# A nanobody against a Chloroflexota DinB family protein

## The starting design and how it sat

The starting design was a 124-residue nanobody (VHH), modelled against a DinB family protein from a Chloroflexota bacterium. All structures and outcomes here are computational predictions, and none has been checked by experiment. Residues are numbered sequentially along each chain, not by an antibody scheme.

Target sequence: MPYDEPADLIASAEATIDTIALLLGDISEEVGDTPGAWSIAQILNHLLDTERRYFARVRRLRTESQPQMKVMPDADVTRLTALQAWKLFYKLRQRHIRLLRSLKPGEWRRSGTLSPIGKVTIAGIIRHMSAHDAAHTAQIARRLSGRPG

Starting nanobody: QVQLQQSGGGLVQAGGSLRLSCAASGRTSDIFEVGWFRQAPGKEREFVGGIYALADITTYADSVRGRFTISRDDAKATVYLQMNSLKPEDTAVYYCATDQWYGSYTSFGEFVIWGQGTQVTVSS

Predicted complex (target, then binder):
């Protein structure tokens, strides 16, 4: 894949919150479960957890010289309702986007290590985040349409 | 780094009320959630409730829901635990702690910065 321009990566990050907002509309705080698949609440709690991880990696890559980071196990505890998790994800993603908009062009290539994956850059982290966003956005859409996940 | 200074506490009769304070200083922008915990003698530390830094979202343990309220004053960087309808079973040392969103990386969702603790004693 060719290198994505910073503006394209930022636009993708912002599109995630726009898309999820449209998908959720006026859902109630309680959304029914589908056996054998994640509920909307589980998906949104997961997105919140991974947003914290992506943001942390970007901040370290910006502020430290070649930080050595580890992929930590997913948190599989759903503590929040779908709407609570969505609200926090939305606010954190907006803060994350402001950080990305503040990066100088050269900073997008700042690098470190993310075990066990290897060398990563800020641009690479955001590209991976965008793919992860898309997968879970599609998952939300399928659950709202009644299709299996 | 973040530092937490607790205040409040003391002795109160059953049915009474107390307010605990948890003042944060240092890099307070690193805070994702401030949690309250308690530990009674001979028992494990347990979660009481928490408040998220970015939104007015609070969570409570079942044992305190409806009796305890968590609030914050952003200007003072302080979180409060209002404890009403206190019972002897609420007797414990109470701790505030922070969960940071890009801190130590020991585990996301773990509280790693702790206040010094405050004794709450509820007499019958």
């Amino acid at each position: 894949m060719p290198y994505d321009e910073p503006a394209d990566l930022i636009a993708s990050a912002e599109a995630t919150i726009d898309t999820i907002a449209l998908l959720l509309g006026d859902i109630s705080e309680e959304v029914g479960d589908t056996p054998g698949a994640w509920s909307i609440a589980q998906i949104l709690n997961h997105l919140l957890d991974t947003e914290r991880r992506y943001f942390a990696r970007v901040r370290r890559l910006r502020t430290e010289s070649q930080p050595q980071m580890k992929v930590m196990p997913d948190a599989d505890v759903t503590r929040l309702t779908a709407l609570q998790a969505w609200k926090l994800f939305y606010k954190l993603r907006q803060r994350h986007i402001r950080l990305l908009r503040s990066l100088k062009p050269g900073e997008w290539r700042r690098s470190g290590t993310l075990s066990p994956i290897g060398k990563v850059t800020i641009a690479g982290i955001i590209r991976h985040m965008s793919a992860h966003d898309a997968a879970h956005t599609a998952q939300i859409a399928r659950r709202l349409s009644g299709r299996p996940g | 780094q973040v530092q937490l200074q607790q205040s409040g506490g003391g002795l109160v009769q059953a049915g009474g009320s107390l307010r605990l304070s948890c003042a944060a200083s240092g890099r307070t922008s690193d805070i994702f959630e401030v949690g309250w915990f308690r530990q009674a003698p001979g028992k494990e530390r347990e979660f009481v409730g928490g408040i998220y830094a970015l939104a007015d979202i609070t969570t409570y343990a079942d044992s305190v829901r409806g009796r305890f309220t968590i609030s914050r004053d952003d200007a003072k960087a302080t979180v409060y635990l209002q404890m009403n309808s206190l019972k002897p079973e609420d007797t414990a040392v109470y701790y505030c702690a922070t969960d940071q969103w890009y801190g130590s990386y020991t585990s996301f969702g773990e509280f790693v910065i702790w206040g010094q603790g405050t004794q709450v004693t509820v007499s019958s």

The nanobody lay across a mostly helical, positively charged surface. In CDR1, Phe32 packed against target Leu48 and Arg52, while Asp30 and Glu33 formed salt bridges with target Arg59 and Arg79, respectively. In CDR2, Tyr52 hydrogen-bonded to target Arg79, and Leu54, Ala55 and Ile57 lined the target helix running from Gln84 to Arg95. CDR3 covered the target stretch from Arg52 to Arg60, with its Trp101 also reaching target Leu92 and Arg95.

## CDR3 and the helix around target Arg52

The first variant combined Ser29 to Asp, Asp99 to Leu and Trp101 to Tyr, which, per the model, probably enhanced recognition of the target. Leu99 replaced a salt bridge to target Arg52 with packing against it. Tyr101 kept target Phe55 and Leu92, gave up Arg95 and added Arg52 and Ala56. Binder Glu110 picked up salt bridges with target Arg52 and Arg53, perhaps compensating for the lost aspartate, while Asp29 only grazed target Arg59. No single change could be credited, and all three entered the parent sequence, the base for further variants.

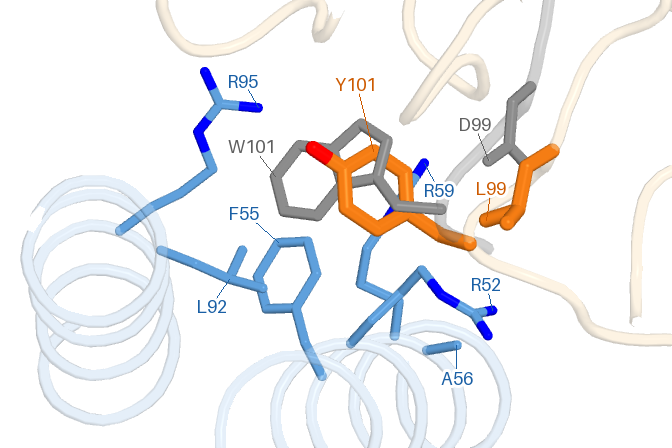
Trp101 to Tyr and Asp99 to Leu near target Arg52, Phe55 and Leu92, with old side chains gray, new ones orange and target residues blue. The close-ups each come from a single predicted structure, whose polar contacts are dashed; the text goes by what most predictions agree on, which may be fewer bonds.

Incorporating Ser104 to Glu in CDR3 was predicted to reduce affinity. The serine had brushed target Met72, whereas the glutamate found no steady partner and the nanobody shifted. Binder Phe32 lost its packing on target Leu48 and Arg52, and Glu33 switched from target Arg79 to Arg52. New contacts elsewhere apparently did not make up for this, and Ser104 stayed.

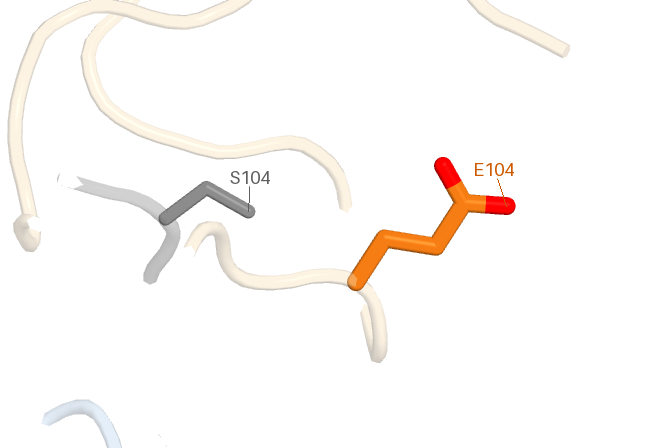
Ser104 to Glu, with the old binder laid onto the new pose and no target residue close enough to draw.

## CDR2 and the helix around target Leu88

Set against the parent sequence, the Ile57 to Trp variant was predicted to bind far more weakly. The isoleucine had rested on target Gln84, Lys87 and Leu88, and with tryptophan the complex could not be modelled reliably. The indole ring may have been too bulky for this spot, so Ile57 was kept.

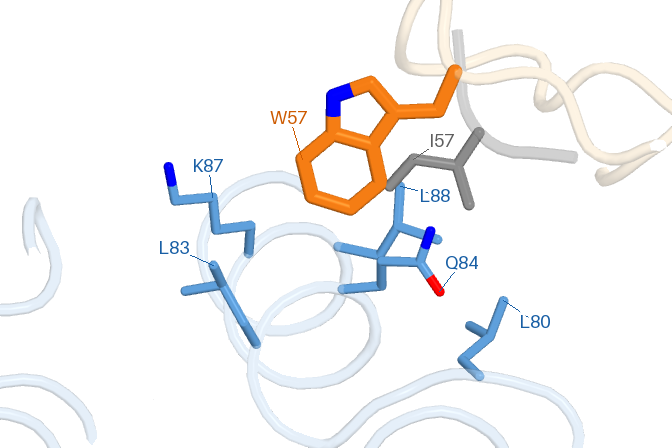
Ile57 to Trp beside target Gln84, Lys87 and Leu88.

Swapping in Asp29 to Gln, Leu54 to Tyr and Thr59 to Gln left a much weaker predicted binder, with no dependable placement on the target. In the parent sequence, Leu54 had packed on target Leu92, Thr59 had packed on target Arg79 and Leu80, and Asp29 had lain at the edge of target Arg59. Added polarity at the two packing positions may have hurt, but the causes could not be separated. All three changes were dropped.

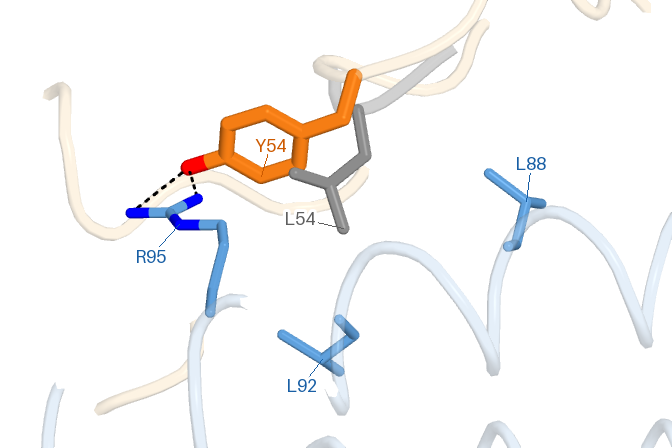
Leu54 to Tyr near target Leu88, Leu92 and Arg95.

Changing Leu54 to Trp, by the model's account, probably improved recognition. Where leucine had packed only on target Leu92, tryptophan spanned Leu88, Lys91, Leu92 and Arg95. A broad aromatic ring can cover both leucines and the aliphatic stems of lysine and arginine, which likely explained the gain. Binder Phe32 also reached target Leu92, and the Ala55 backbone hydrogen-bonded to target Lys91, although some packing was lost elsewhere. Trp54 was carried forward.

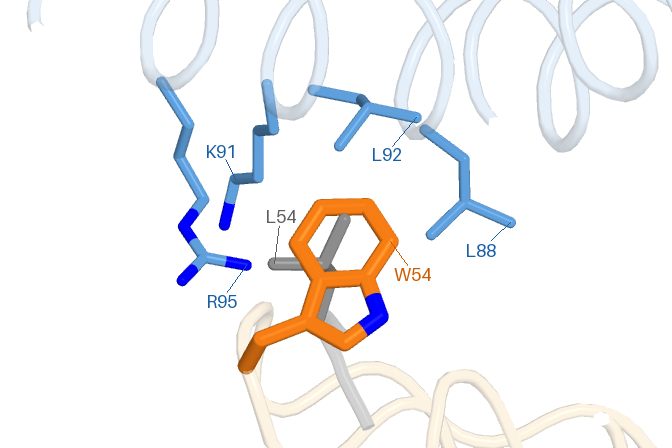
Leu54 to Trp against target Leu88, Lys91, Leu92 and Arg95.

Incorporating Glu33 to Asp, Trp54 to Tyr, Thr59 to His and Tyr105 to Phe sharply reduced predicted affinity, and no credible complex emerged. Aspartate has less reach than the glutamate that had paired with target Arg79, and tyrosine offers less surface than Trp54. Thr59 had packed on target Leu80, while Tyr105 had lain along target Met72, Pro73 and Ala75 and hydrogen-bonded to Arg53 and the Pro73 backbone. Any of these disturbances could have mattered, and the parent sequence stood.

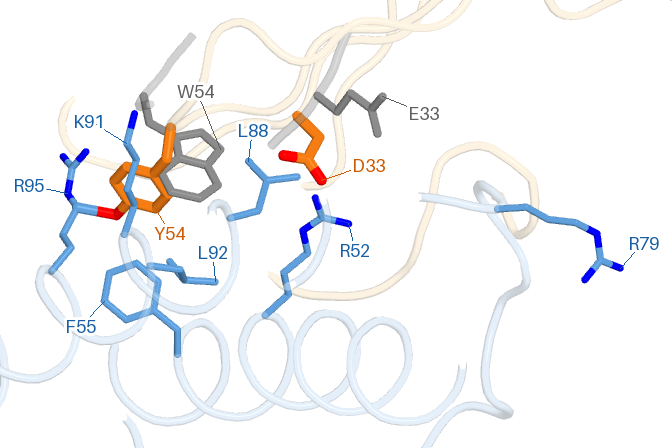
Trp54 to Tyr and Glu33 to Asp, with target Arg79, Leu88, Lys91, Leu92 and Arg95.

Compared with the parent sequence, the variant carrying Trp54 to Tyr, Ile57 to Trp and Glu110 to Tyr was expected to bind far more weakly. Its position on the target was uncertain, and it was set aside. Replacing Glu110 removed a like-charge approach to target Asp49, but also a salt bridge with Arg52. Trp57 had already been damaging alone and could have sufficed here. Tyr54 appeared only in combinations, so its own effect remained unknown.

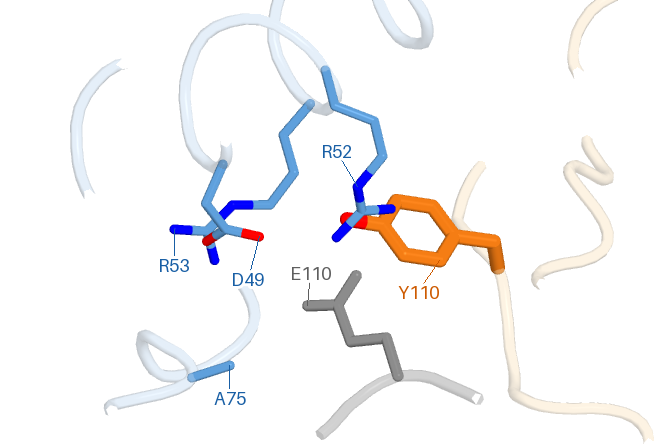
Glu110 to Tyr near target Asp49, Arg52 and Arg53, with the variant laid onto the earlier design's pose.

## The CDR3 loop and neighbouring CDR1 and CDR2 positions

Swapping in Gln100 to Leu gave a stronger predicted binder. Both residues hydrogen-bonded to target Arg52 through the backbone, so the contacts did not explain the gain. Leucine may have supported the loop's shape, and it joined the parent sequence.

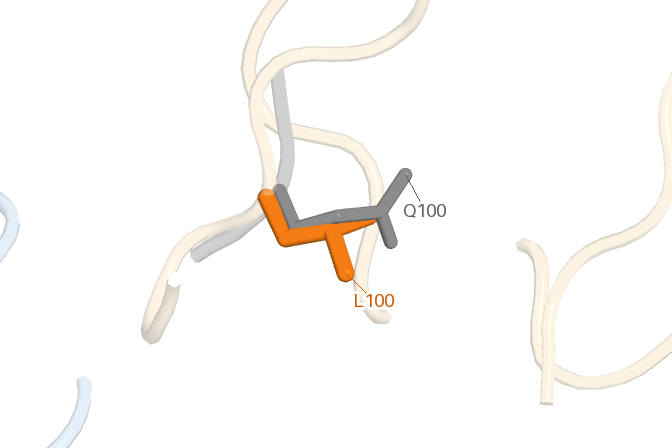
Gln100 to Leu, with no target residue close enough to draw.

Per the model, Tyr52 to Val, Tyr102 to Phe and Gly103 to Ala together probably impaired recognition severely. Val52 still packed on target Leu88 but could not make the tyrosine's hydrogen bond to Arg79. Tyr102 had packed on target Ala56, Arg60 and Met69 and hydrogen-bonded to the Lys70 backbone, whereas Phe102 only skimmed Arg52 and Ala56. Ala103 was as peripheral as the glycine. Binder Phe32, Trp54 and Ala55 also lost contacts, suggesting a general loosening, and the changes were discarded.

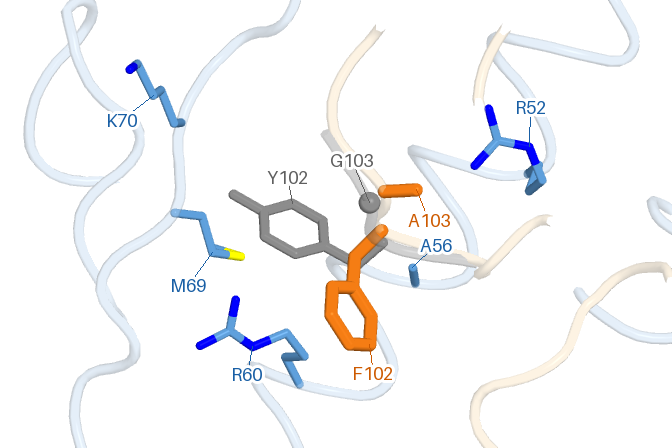
Tyr102 to Phe and Gly103 to Ala near target Ala56, Arg60, Met69 and Lys70.

Incorporating Ser104 to Glu, now alongside Trp54 and Leu100, left predicted affinity about the same. The glutamate lightly touched target Lys70 and Met72 without forming a salt bridge. Its earlier penalty therefore seemed to depend on the surrounding sequence. The parent sequence kept its serine.

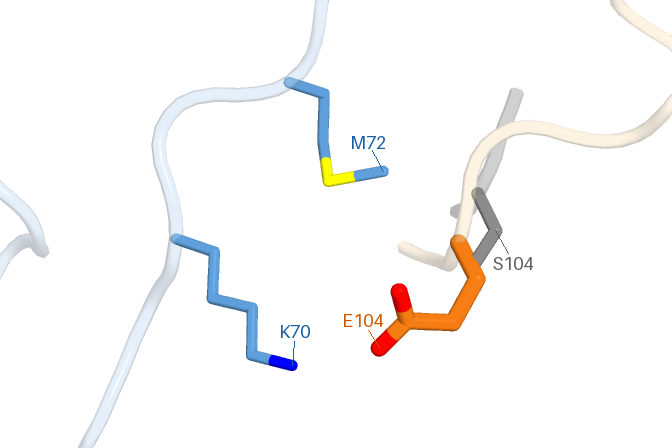
Ser104 to Glu near target Lys70 and Met72.

Next to the parent sequence, the Phe32 to Trp variant was predicted to bind much more weakly, with no trustworthy binding mode. The phenylalanine had fitted among target Leu48, Arg52 and Leu92, touching both helices. That space probably could not take a larger ring, and Phe32 was retained.

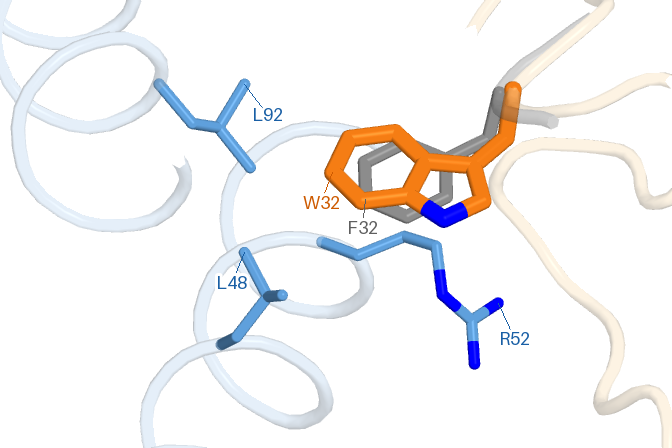
Phe32 to Trp among target Leu48, Arg52 and Leu92.

Swapping in Tyr102 to Met left an about equally good binder in the prediction. Methionine kept the packing on target Ala56 and Arg60 but gave up Met69 and the hydrogen bond to the Lys70 backbone. That bond thus seemed dispensable, and its loss alone was unlikely to explain the earlier Phe102 combination. With nothing gained, Tyr102 stayed.

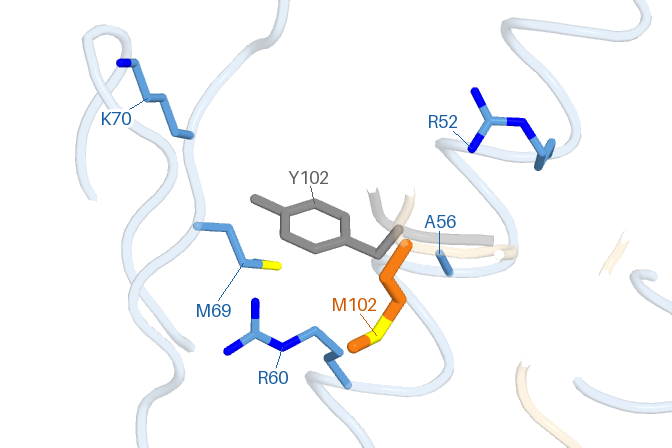
Tyr102 to Met near target Ala56, Arg60, Met69 and Lys70.

According to the model, Glu33 to Thr, Thr59 to Lys and Tyr102 to Phe probably weakened recognition greatly, leaving no convincing complex. Threonine could not preserve the salt bridge with target Arg79. Lys59 brought positive charge toward an already basic surface, where Thr59 had only brushed target Leu80 and Gln84, and Phe102 lacked the tyrosine hydroxyl. Poorer charge matching was a plausible but unisolated cause, and none of the changes was kept.

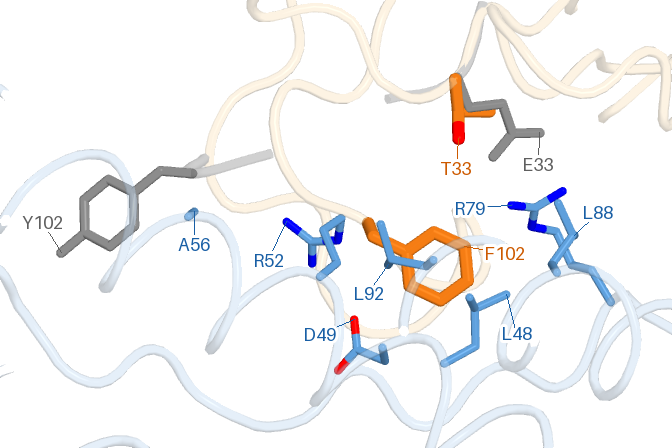
Tyr102 to Phe and Glu33 to Thr with target Arg52, Ala56 and Arg79, the variant laid onto the earlier design's pose.

Incorporating Ala53 to Leu, Gly103 to Thr, Ser104 to Glu and Tyr105 to Gly was predicted to boost affinity. None of the new residues held a steady contact with the target. Tyr105's packing on target Ala75 disappeared, as did the light contacts of Gly103 and Ser104. Binder Glu110 no longer sat close to the like-charged target Asp49, which may have helped, but the contacts otherwise explained little. All four changes were adopted together.

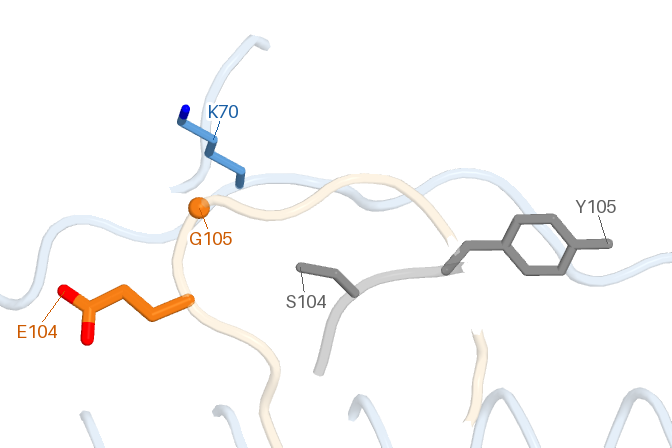
Tyr105 to Gly and Ser104 to Glu near target Lys70, with the old binder laid onto the new pose.

The Phe108 to Arg variant and the parent sequence were predicted to bind about equally. Phe108 by then had no steady target contact, and arginine merely grazed target Val77, while binder Thr59 regained packing on target Leu80. The position seemed too peripheral for its charge to matter, and Phe108 remained.

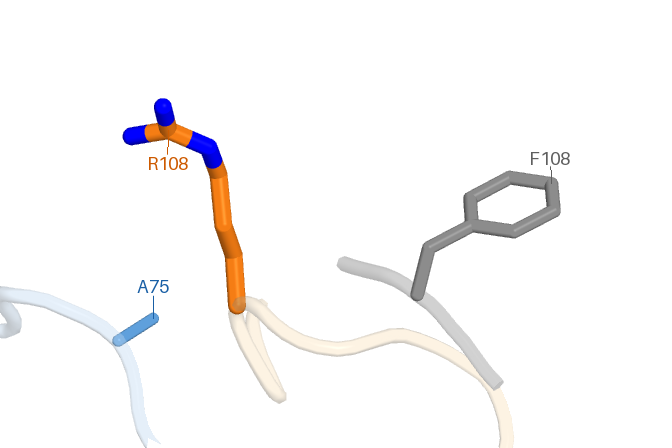
Phe108 to Arg near target Ala75, with the old binder laid onto the new pose.

## CDR1 and the surface between the helices

Swapping in Phe32 to Gly left a far weaker predicted binder that could not be placed with confidence. Glycine removed the ring that had packed on target Leu48, Arg52 and Leu92. Taken with the tryptophan result, this suggested a site that needed filling but had little spare room. Phe32 again stayed.

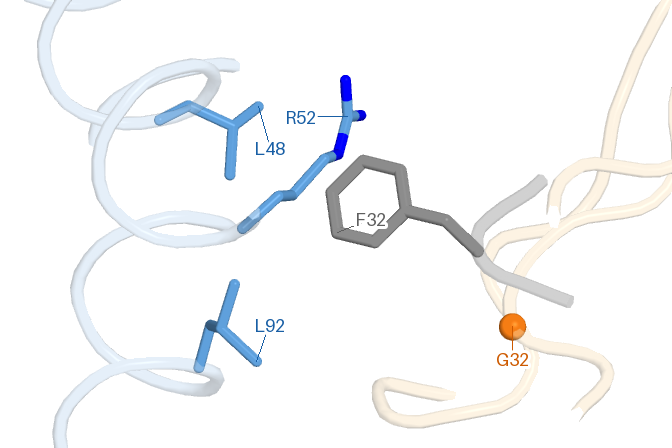
Phe32 to Gly among target Leu48, Arg52 and Leu92.

Per the model, Asp29 to Asn, Phe32 to Tyr, Tyr101 to Val and Ser107 to Pro probably impaired recognition heavily, and no reliable complex was obtained. Tyr32 added a hydroxyl at a seemingly tight site, and Val101 removed the ring that had packed on target Arg52 and Phe55. Asp29 had bonded to target Arg59 through its backbone, and Ser107 had only skirted target Met72 and Pro73. The aromatic positions were the likeliest causes, though untested separately here, and the variant was dropped.

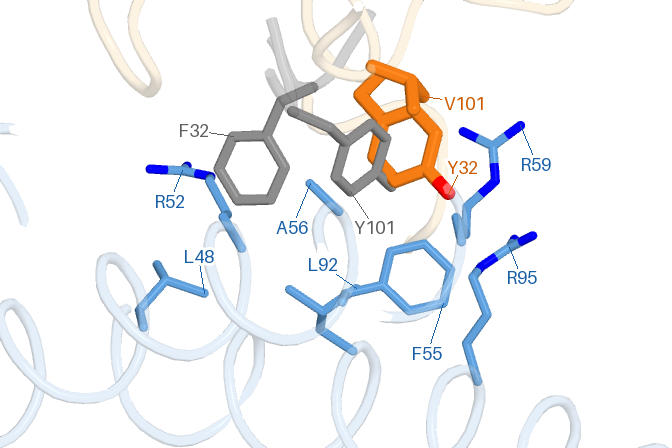
Tyr101 to Val and Phe32 to Tyr with target Leu48, Arg52, Phe55 and Leu92.

## What the target wants from a binder

The best design carried Asp29, Leu53, Trp54, Leu99, Leu100, Tyr101, Thr103, Glu104 and Gly105. It was predicted to bind far better than the starting nanobody, with a confidently modelled interface.

Final nanobody: QVQLQQSGGGLVQAGGSLRLSCAASGRTDDIFEVGWFRQAPGKEREFVGGIYLWADITTYADSVRGRFTISRDDAKATVYLQMNSLKPEDTAVYYCATLLYYTEGTSFGEFVIWGQGTQVTVSS

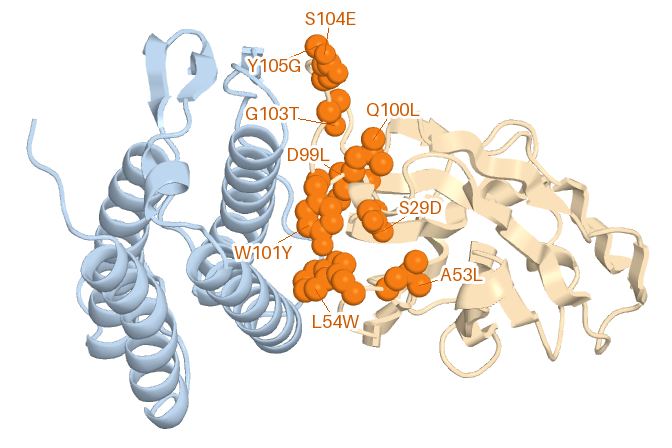
The final complex, with the target pale blue, the binder pale orange and the side chains that differ from the start as orange spheres.

The predictions favored aromatic side chains sized to their sites: Phe32 among target Leu48, Arg52 and Leu92, the broader Trp54 across target Leu88, Lys91, Leu92 and Arg95, and Tyr101 on target Arg52 and Phe55. Binder position 57 suited a compact isoleucine against target Leu88. Position 102 accepted tyrosine or methionine against target Arg60, and leucine was preferred to glutamine at position 100.

Around this core, the favored design met the target's arginines with acids and hydrogen bonds. Binder Asp30 paired with target Arg59, Glu33 and Tyr52 engaged target Arg79, and the backbone at positions 100 and 101 held target Arg52, although the individual worth of these bonds was not isolated. Binder positions 103 to 105 and 108 needed no steady target contact.

The clearest things to avoid, by these predictions, were tryptophan or glycine at binder position 32 and tryptophan at 57. Combinations that replaced Glu33 or Tyr52, put tyrosine at 54 or removed the ring at 101 also fared badly, though the blame in those cases could not be assigned to one change.